The surface this nanobody covers, on a DUF6318 domain-containing protein from an unclassified Aeromicrobium, spans a helical face, neighbouring strands and their loops, and mixes charged side chains with aromatic and aliphatic ones. Nothing here was measured: every structure and every effect on binding is a computed prediction.

Target sequence: MPPQASEDSPEGAAAFVKHYVDVFNYAAATGDVDELSRLSSPDCEGCQKYASKFRAIYSGGDRIAEKLWTLSDSDLLISRHMRVTAVINVNKGHGQTQPYKFNFDLPNEAPFVVEQLTLEETS

Starting nanobody: QVQLVETGGGLVQTGGSLRLSCKASGRTDGRYAMGWFRQAPGKERDFVAKINWSGSSTTYADSVKGRFTISRDNASNMVYLLMNNLKPEDTAVYYCAADESDLPLFYYASAYDYWGQGTQVTVSS

Predicted complex (target, then binder):
């Protein structure tokens, strides 16, 4: 994990979320969810749903060929409750990509883990 | 446990239309993404269409875009697949599937938790 992602600051929280996206894409590409799980609270239902799906896909003999999440540096917003909101372009397959707003709830101070991962209701 | 039952299959001529229905029963208090898959004889099960729980996001396989429409009615626990302009290559057993995660769409069969028994669609030339 990059050193900046461990800093107890808004910049550290943003760096942590950027790192989490990289770890998410690694888990999607490999089926290896160990690091994703380590960076996720056991009580993070949204986090656990993704890890579970990656395990199920790879144990079933499928392979995710696409990069699922694309995040740009300008797409992060940090709220007063250590909520990082990210606009992530999600690759839905079959030539379709769609932006979604995800909320990453972090503890008030480092060390960071994702305590909740939620999708904002969209159109 | 969620149980899925497909209906509406049958024999139809090329260019015809059918509407498949999928009734969910059992523990339906969760939010499920729903999908349709199909399997032709001697082939692997292929993705057809998916809809998220709210109905706001749909995904279609390229081979059915513009011809097939997925929809849902959460009050009745129903999911539908309207199939227009049917072709002989659409002949398959059609399966309804549920993904209890309701995360942004997965189209891999292995991501779905519950499956129906299937309904046969046969398109004659």
């Amino acid at each position: 994990m990059p050193p900046q992602a461990s800093e107890d600051s808004p910049e550290g929280a943003a760096a942590f979320v950027k790192h989490y996206v990289d770890v998410f894409n690694y888990a999607a590409a490999t089926g290896d969810v160990d690091e994703l799980s380590r960076l996720s609270s056991p009580d993070c239902e949204g986090c656990q749903k993704y890890a579970s799906k990656f395990r199920a896909i790879y144990s079933g003999g499928d392979r995710i060929a696409e990069k699922l999440w694309t995040l740009s540096d300008s797409d992060l917003l940090i709220s007063r409750h250590m909520r990082v909101t990210a606009v992530i372009n999600v690759n839905k397959g079959h030539g379709q990509t769609q932006p979604y707003k995800f909320n990453f709830d972090l503890p008030n101070e480092a060390p960071f883990v994702v305590e909740q991962l939620t999708l904002e209701e969209t159109s | 446990q969620v149980q899925l039952v497909e209906t509406g299959g049958g024999l139809v001529q090329t260019g015809g239309s059918l509407r498949l229905s999928c009734k969910a029963s059992g523990r339906t208090d969760g939010r499920y993404a729903m999908g349709w898959f199909r399997q032709a004889p001697g082939k692997e099960r292929d993705f057809v269409a998916k809809i998220n729980w709210s109905g706001s996001s749909t995904t279609y396989a390229d081979s059915v875009k513009g011809r097939f429409t997925i929809s849902r009615d959460n009050a009745s626990n129903m999911v539908y697949l309207l199939m227009n302009n049917l072709k002989p290559e659409d002949t398959a057993v059609y399966y309804c599937a549920a993904d209890e995660s309701d995360l942004p769409l997965f189209y891999y069969a292995s991501a779905y938790d519950y499956w129906g028994q299937g309904t046969q669609v046969t398109v004659s030339s």

Numbering is sequential along each chain, with no antibody scheme applied. At the start, the binder's CDR3 lies across the target's helix from Lys49 to Ile57, while CDR2 meets the strands at Lys92 and Tyr100.

## Trial 1: positions 101 and 103

If the binder takes on Ser101 to Lys and Leu103 to Met, its engagement with the target is predicted to be impaired. Both original residues rest against the target's Lys49, and Leu103 also meets Tyr50. The variant cannot be placed reliably, leaving no new contacts to explain the loss.

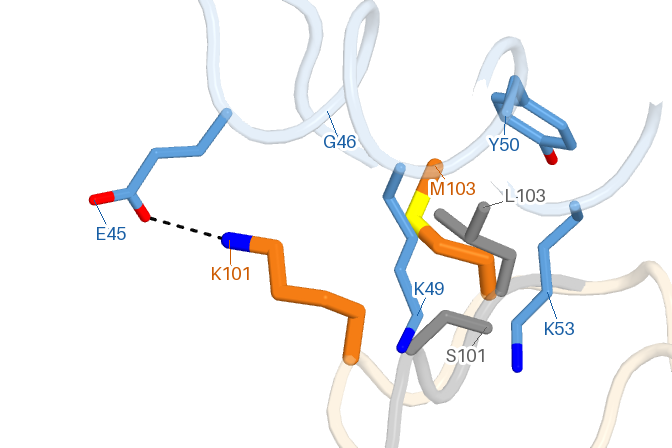
Ser101 to Lys and Leu103 to Met near the target's Lys49 and Tyr50, with old side chains gray, new ones orange and target residues blue. Dashes in these pictures mark polar contacts in a single prediction; a bond that most other predictions lack is treated as absent in the text.

## Trial 2: positions 106 and 110

The variant with Phe106 to Met and Ser110 to Leu is expected to bind less tightly than the running best. Phe106 lies against the target's Tyr50, Lys53, Phe54 and Ile57, and Ser110 hydrogen-bonds to its Asp62. Again no dependable binding mode emerges; losing either the ring or the hydroxyl could be responsible.

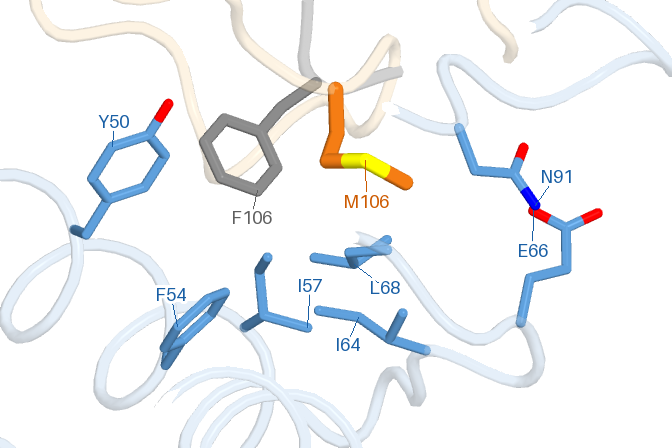
Phe106 to Met beside the target's Tyr50, Phe54 and Ile57.

## Trial 3: positions 101 and 108

Ser101 to Thr with Tyr108 to Asp renders the binder less potent in the prediction. Ser101 touches the target's Lys49, while Tyr108 covers Ile57, Asp62 and Ile64 and hydrogen-bonds to Glu66. The variant's placement is uncertain, but a carboxylate plausibly suits this greasy, acidic patch poorly.

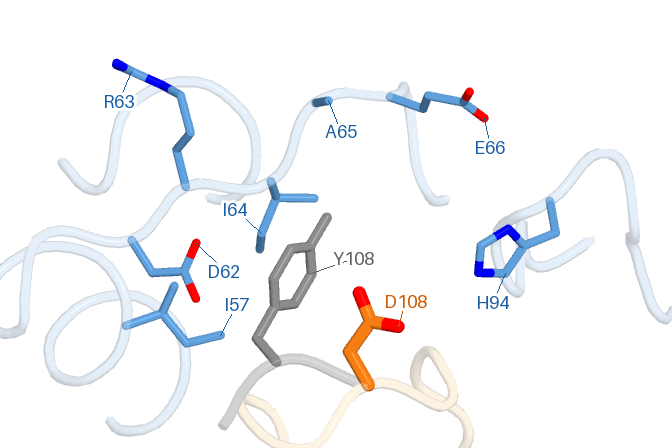
Tyr108 to Asp among the target's Ile57, Asp62, Ile64 and Glu66.

## Trial 4: positions 57 and 101

With Ser57 to Asp and Ser101 to Asp, predicted engagement is enhanced. Ser57 hydrogen-bonded to the target's Lys92 and Tyr100; Asp57 forms a salt bridge with the lysine and keeps the tyrosine bond while leaning on that residue. Asp101 stays against Lys49 and pairs with Lys53. Either charge pairing may supply the gain, and both substitutions enter the running best.

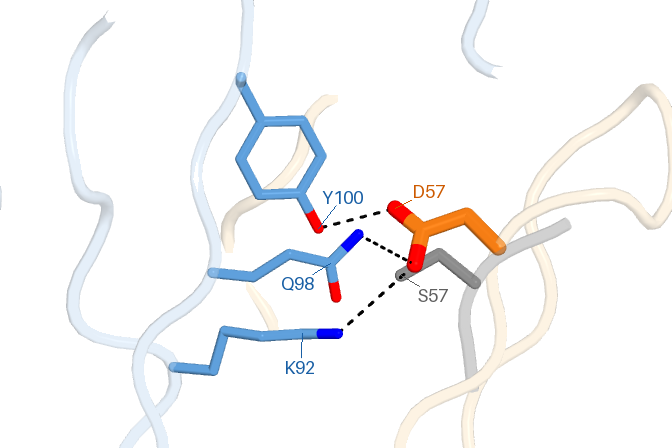
Ser57 to Asp with the target's Lys92, Gln98 and Tyr100.

## Trial 5: positions 59 and 99

The complex carrying Thr59 to Pro and Asp99 to Glu is modelled as weaker than the running best. Glu99 preserves the aspartate's salt bridge to the target's Lys53, but proline gives up Thr59's hydrogen bond and contact with Lys92. That makes proline the likelier culprit, though it is not tested alone.

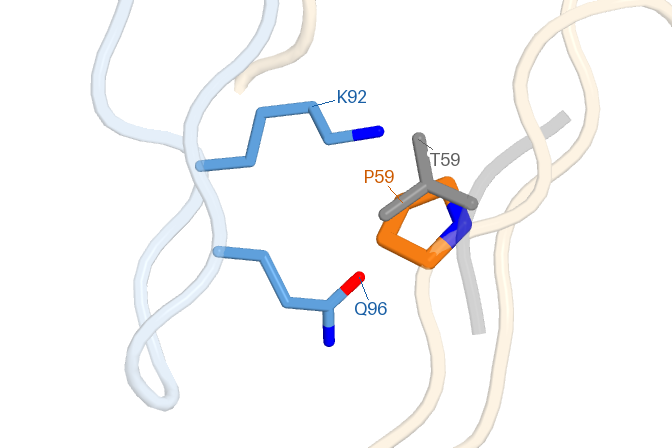
Thr59 to Pro near the target's Lys92 and Gln96.

## Trial 6: positions 103 and 104

Leu103 to Met with Pro104 to Leu makes for a more potent binder in the prediction. Met103 keeps the contacts with the target's Lys49 and Tyr50, adding Lys53 and a backbone hydrogen bond to Tyr50. Where proline reached Tyr100 and Leu119, Leu104 also reaches Val90 and Phe102, apparently filling this hydrophobic patch better. The binder's Asp101 switches its salt bridge from Lys53 to Lys49. Both substitutions are carried forward.

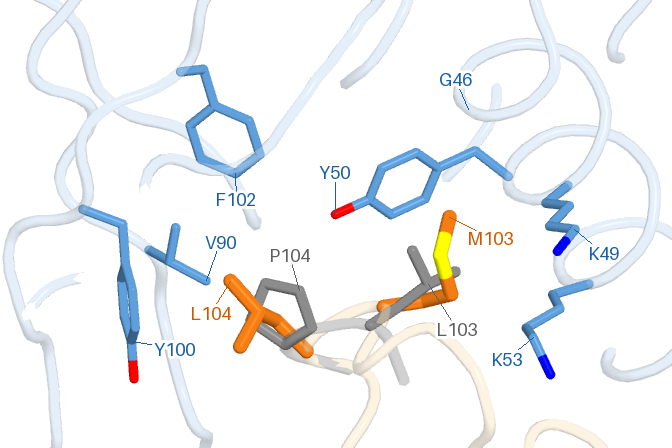
Leu103 to Met and Pro104 to Leu with the target's Tyr50, Val90, Tyr100 and Phe102.

## Trial 7: positions 103 and 107

If the binder takes on Met103 to Glu and Tyr107 to Ser, computed engagement suffers. Glu103 loses the target's Tyr50 and only grazes Lys49 and Leu119, while Ser107 hardly reaches the Lys92 to His94 stretch that tyrosine covered. The binder shifts, probably because both sites lose nonpolar surface.

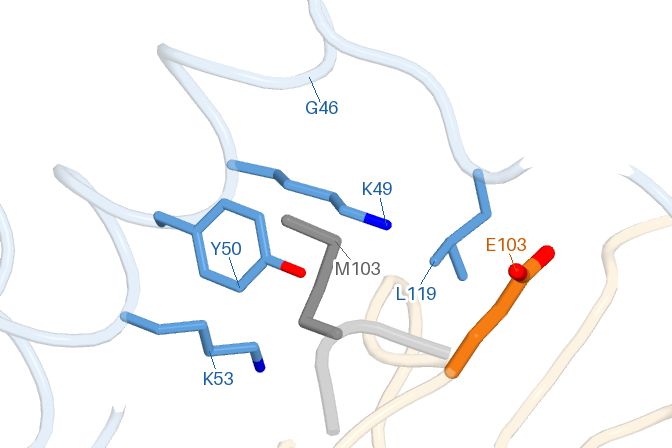
Met103 to Glu near the target's Lys49, Tyr50 and Leu119.

## Trial 8: position 107

The Tyr107 to Leu variant is predicted to bind about as tightly as the running best. Leucine lets go of the target's Lys92 but still lies against Gly93 and His94, suggesting that nonpolar bulk suffices here without a ring. Tyr107 stays.

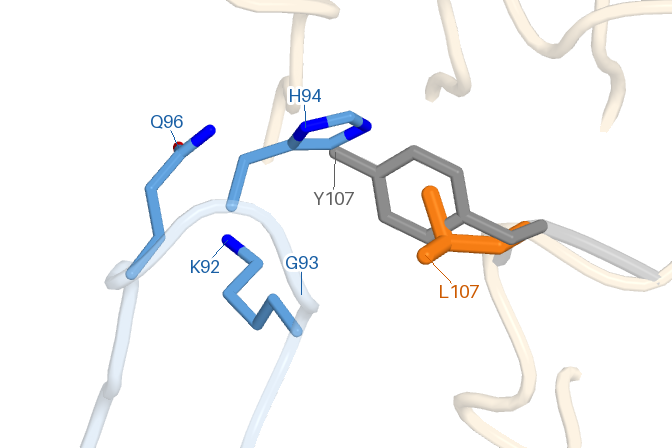
Tyr107 to Leu beside the target's Lys92, Gly93 and His94.

## Trial 9: positions 103 and 111

Met103 to Trp with Ala111 to Gln leaves the binder far less potent in the prediction. Gln111 keeps the backbone hydrogen bond to the target's Lys53 and adds contact with Ile57. Trp103 meets Gly46 and Tyr50 but loses Lys49, Lys53 and methionine's backbone bond, and the binder's Leu104 leaves Leu119. The indole may be too bulky to let the loop settle.

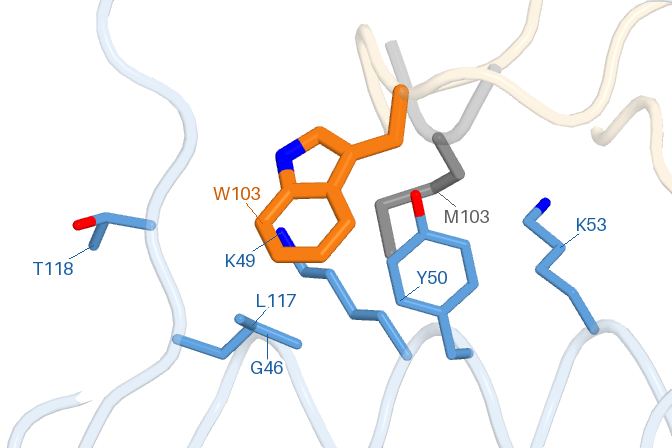
Met103 to Trp with the target's Gly46, Lys49, Tyr50 and Lys53.

## Trial 10: positions 101 and 104

With Asp101 to Ser and Leu104 to Asn, engagement is expected to be severely impaired. Ser101 still touches the target's Lys49, but without the salt bridge. Asn104 abandons the hydrophobic patch and merely brushes Lys92, and the binder shifts. An amide seems a poor match for that patch, although the lost charge may contribute.

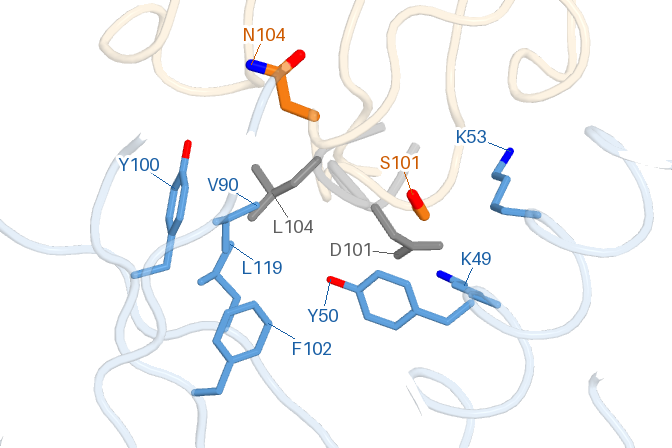
Asp101 to Ser and Leu104 to Asn with the target's Lys49, Val90, Tyr100, Phe102 and Leu119.

## Trial 11: positions 56 and 104

The variant with Ser56 to Gly and Leu104 to Val binds less tightly than the running best, as modelled. Glycine gives up only a glancing contact with the target's Thr122. Valine scarcely reaches Val90 and loses Tyr100, Phe102 and Leu119, so position 104 appears to need length as well as hydrophobicity.

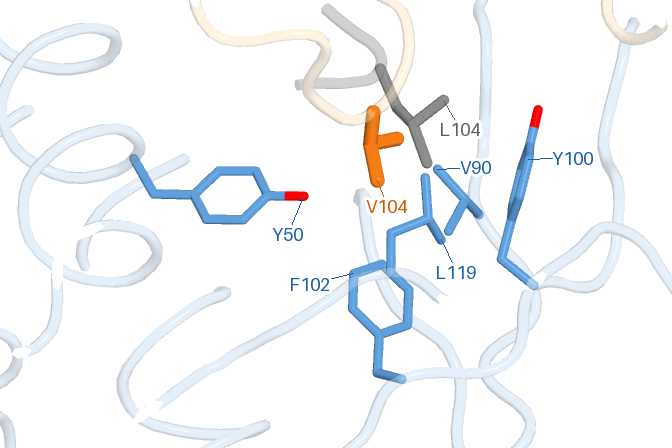
Leu104 to Val facing the target's Val90, Tyr100, Phe102 and Leu119.

## Trial 12: position 101

Asp101 to Lys raises the binder's predicted potency. Aspartate paired with the target's Lys49; lysine still lies along that residue but reaches Glu45 for a new salt bridge, the likely source of the gain. It joins the running best. Lys101 and Met103 fared poorly together in trial 1, so their value evidently depends on Asp57, Leu104 or both being in the binder.

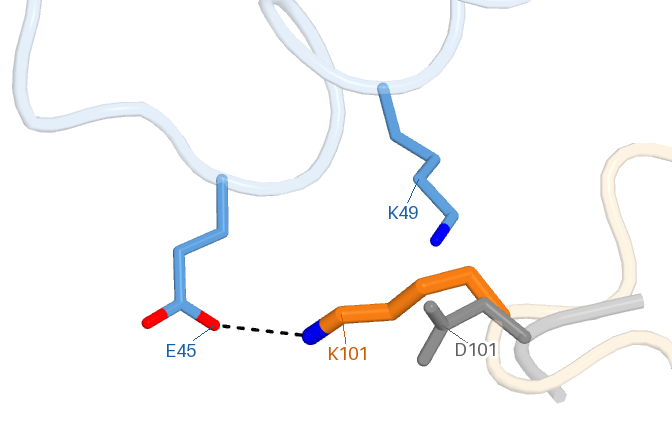
Asp101 to Lys with the target's Glu45 and Lys49.

## Trial 13: positions 56 and 99

If the binder takes on Ser56 to Thr and Asp99 to Thr, predicted engagement falls sharply. Thr56 skims the target's Thr122 as serine did. Asp99 by now has no persistent target contact, whereas Thr99 hydrogen-bonds to Lys49. These contacts do not explain the loss.

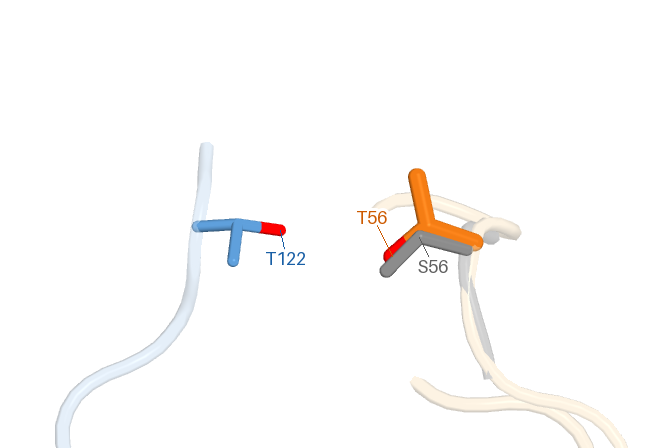
Ser56 to Thr beside the target's Thr122.

## Trial 14: position 99

The variant with Asp99 to Thr alone is computed to bind far less tightly than the running best. This substitution is therefore enough to account for the previous result, despite again bonding to the target's Lys49. Aspartate may support the loop's shape or offset the nearby lysines, but the contacts show neither.

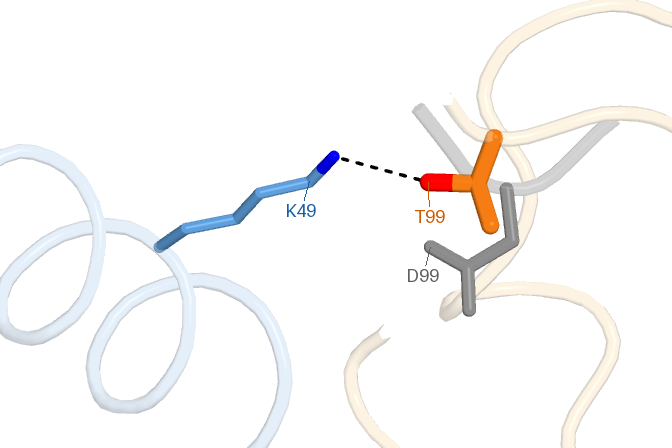
Asp99 to Thr near the target's Lys49.

## Trial 15: positions 53 and 103

Trp53 to Met with Met103 to Val leaves predicted potency about unchanged. Position 53 loses only a faint contact with the target's Glu121. Val103 holds Lys49 and Tyr50 and touches Lys53, without methionine's backbone bond. The binder's Lys101 loses Glu45 while Asp99 regains Lys53, changes that may offset each other. Neither substitution is kept.

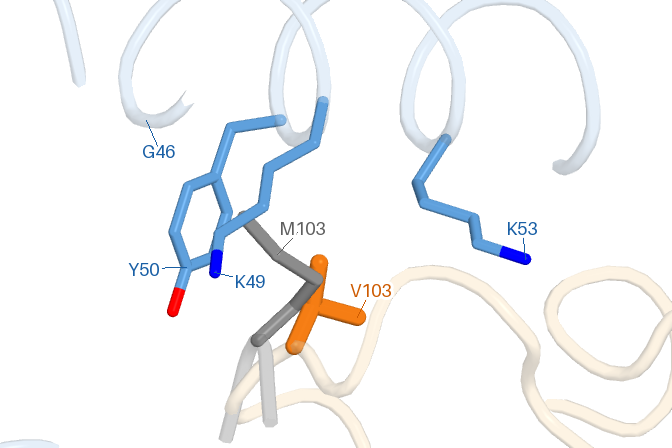
Met103 to Val with the target's Lys49, Tyr50 and Lys53.

## What this target wants

The overall best is the design from trial 12, carrying Ser57 to Asp, Ser101 to Lys, Leu103 to Met and Pro104 to Leu. It is predicted to bind far better than the start, with a confidently modelled interface.

Final nanobody: QVQLVETGGGLVQTGGSLRLSCKASGRTDGRYAMGWFRQAPGKERDFVAKINWSGSDTTYADSVKGRFTISRDNASNMVYLLMNNLKPEDTAVYYCAADEKDMLLFYYASAYDYWGQGTQVTVSS

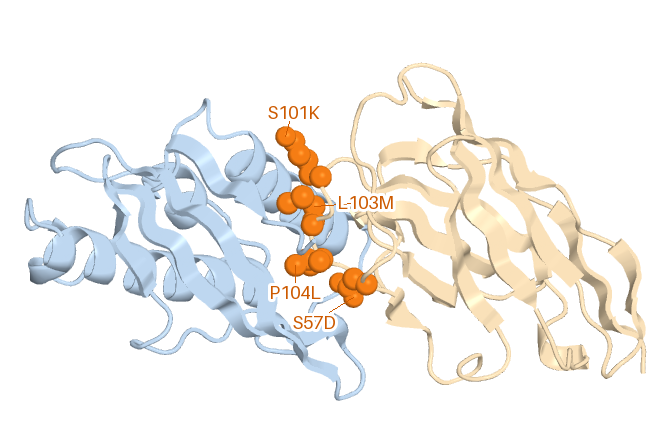
The final complex, with the target pale blue, the binder pale orange and side chains that differ from the start as orange spheres.

The predictions favor a nonpolar CDR3 centre: leucine at binder position 104 against the target's Val90, Tyr100, Phe102 and Leu119, a moderately sized aliphatic residue at 103 against Lys49 and Tyr50, and tyrosine or leucine at 107 over Gly93 and His94. The binder's Tyr108, covering Ile57 and Ile64, and its Phe106 also seem worth keeping.

Around that centre they favor matched polar partners: the binder's Asp57 and Thr59 for the target's Lys92, Lys101 for Glu45, and Asp113 for Lys49 and Lys53. They also favor retaining Asp99, even without a lasting contact.

The clearest substitution to avoid is threonine at 99. On evidence from paired substitutions, the predictions also disfavor valine or asparagine at 104, glutamate or tryptophan at 103, serine at 107, aspartate at 108 and proline at 59.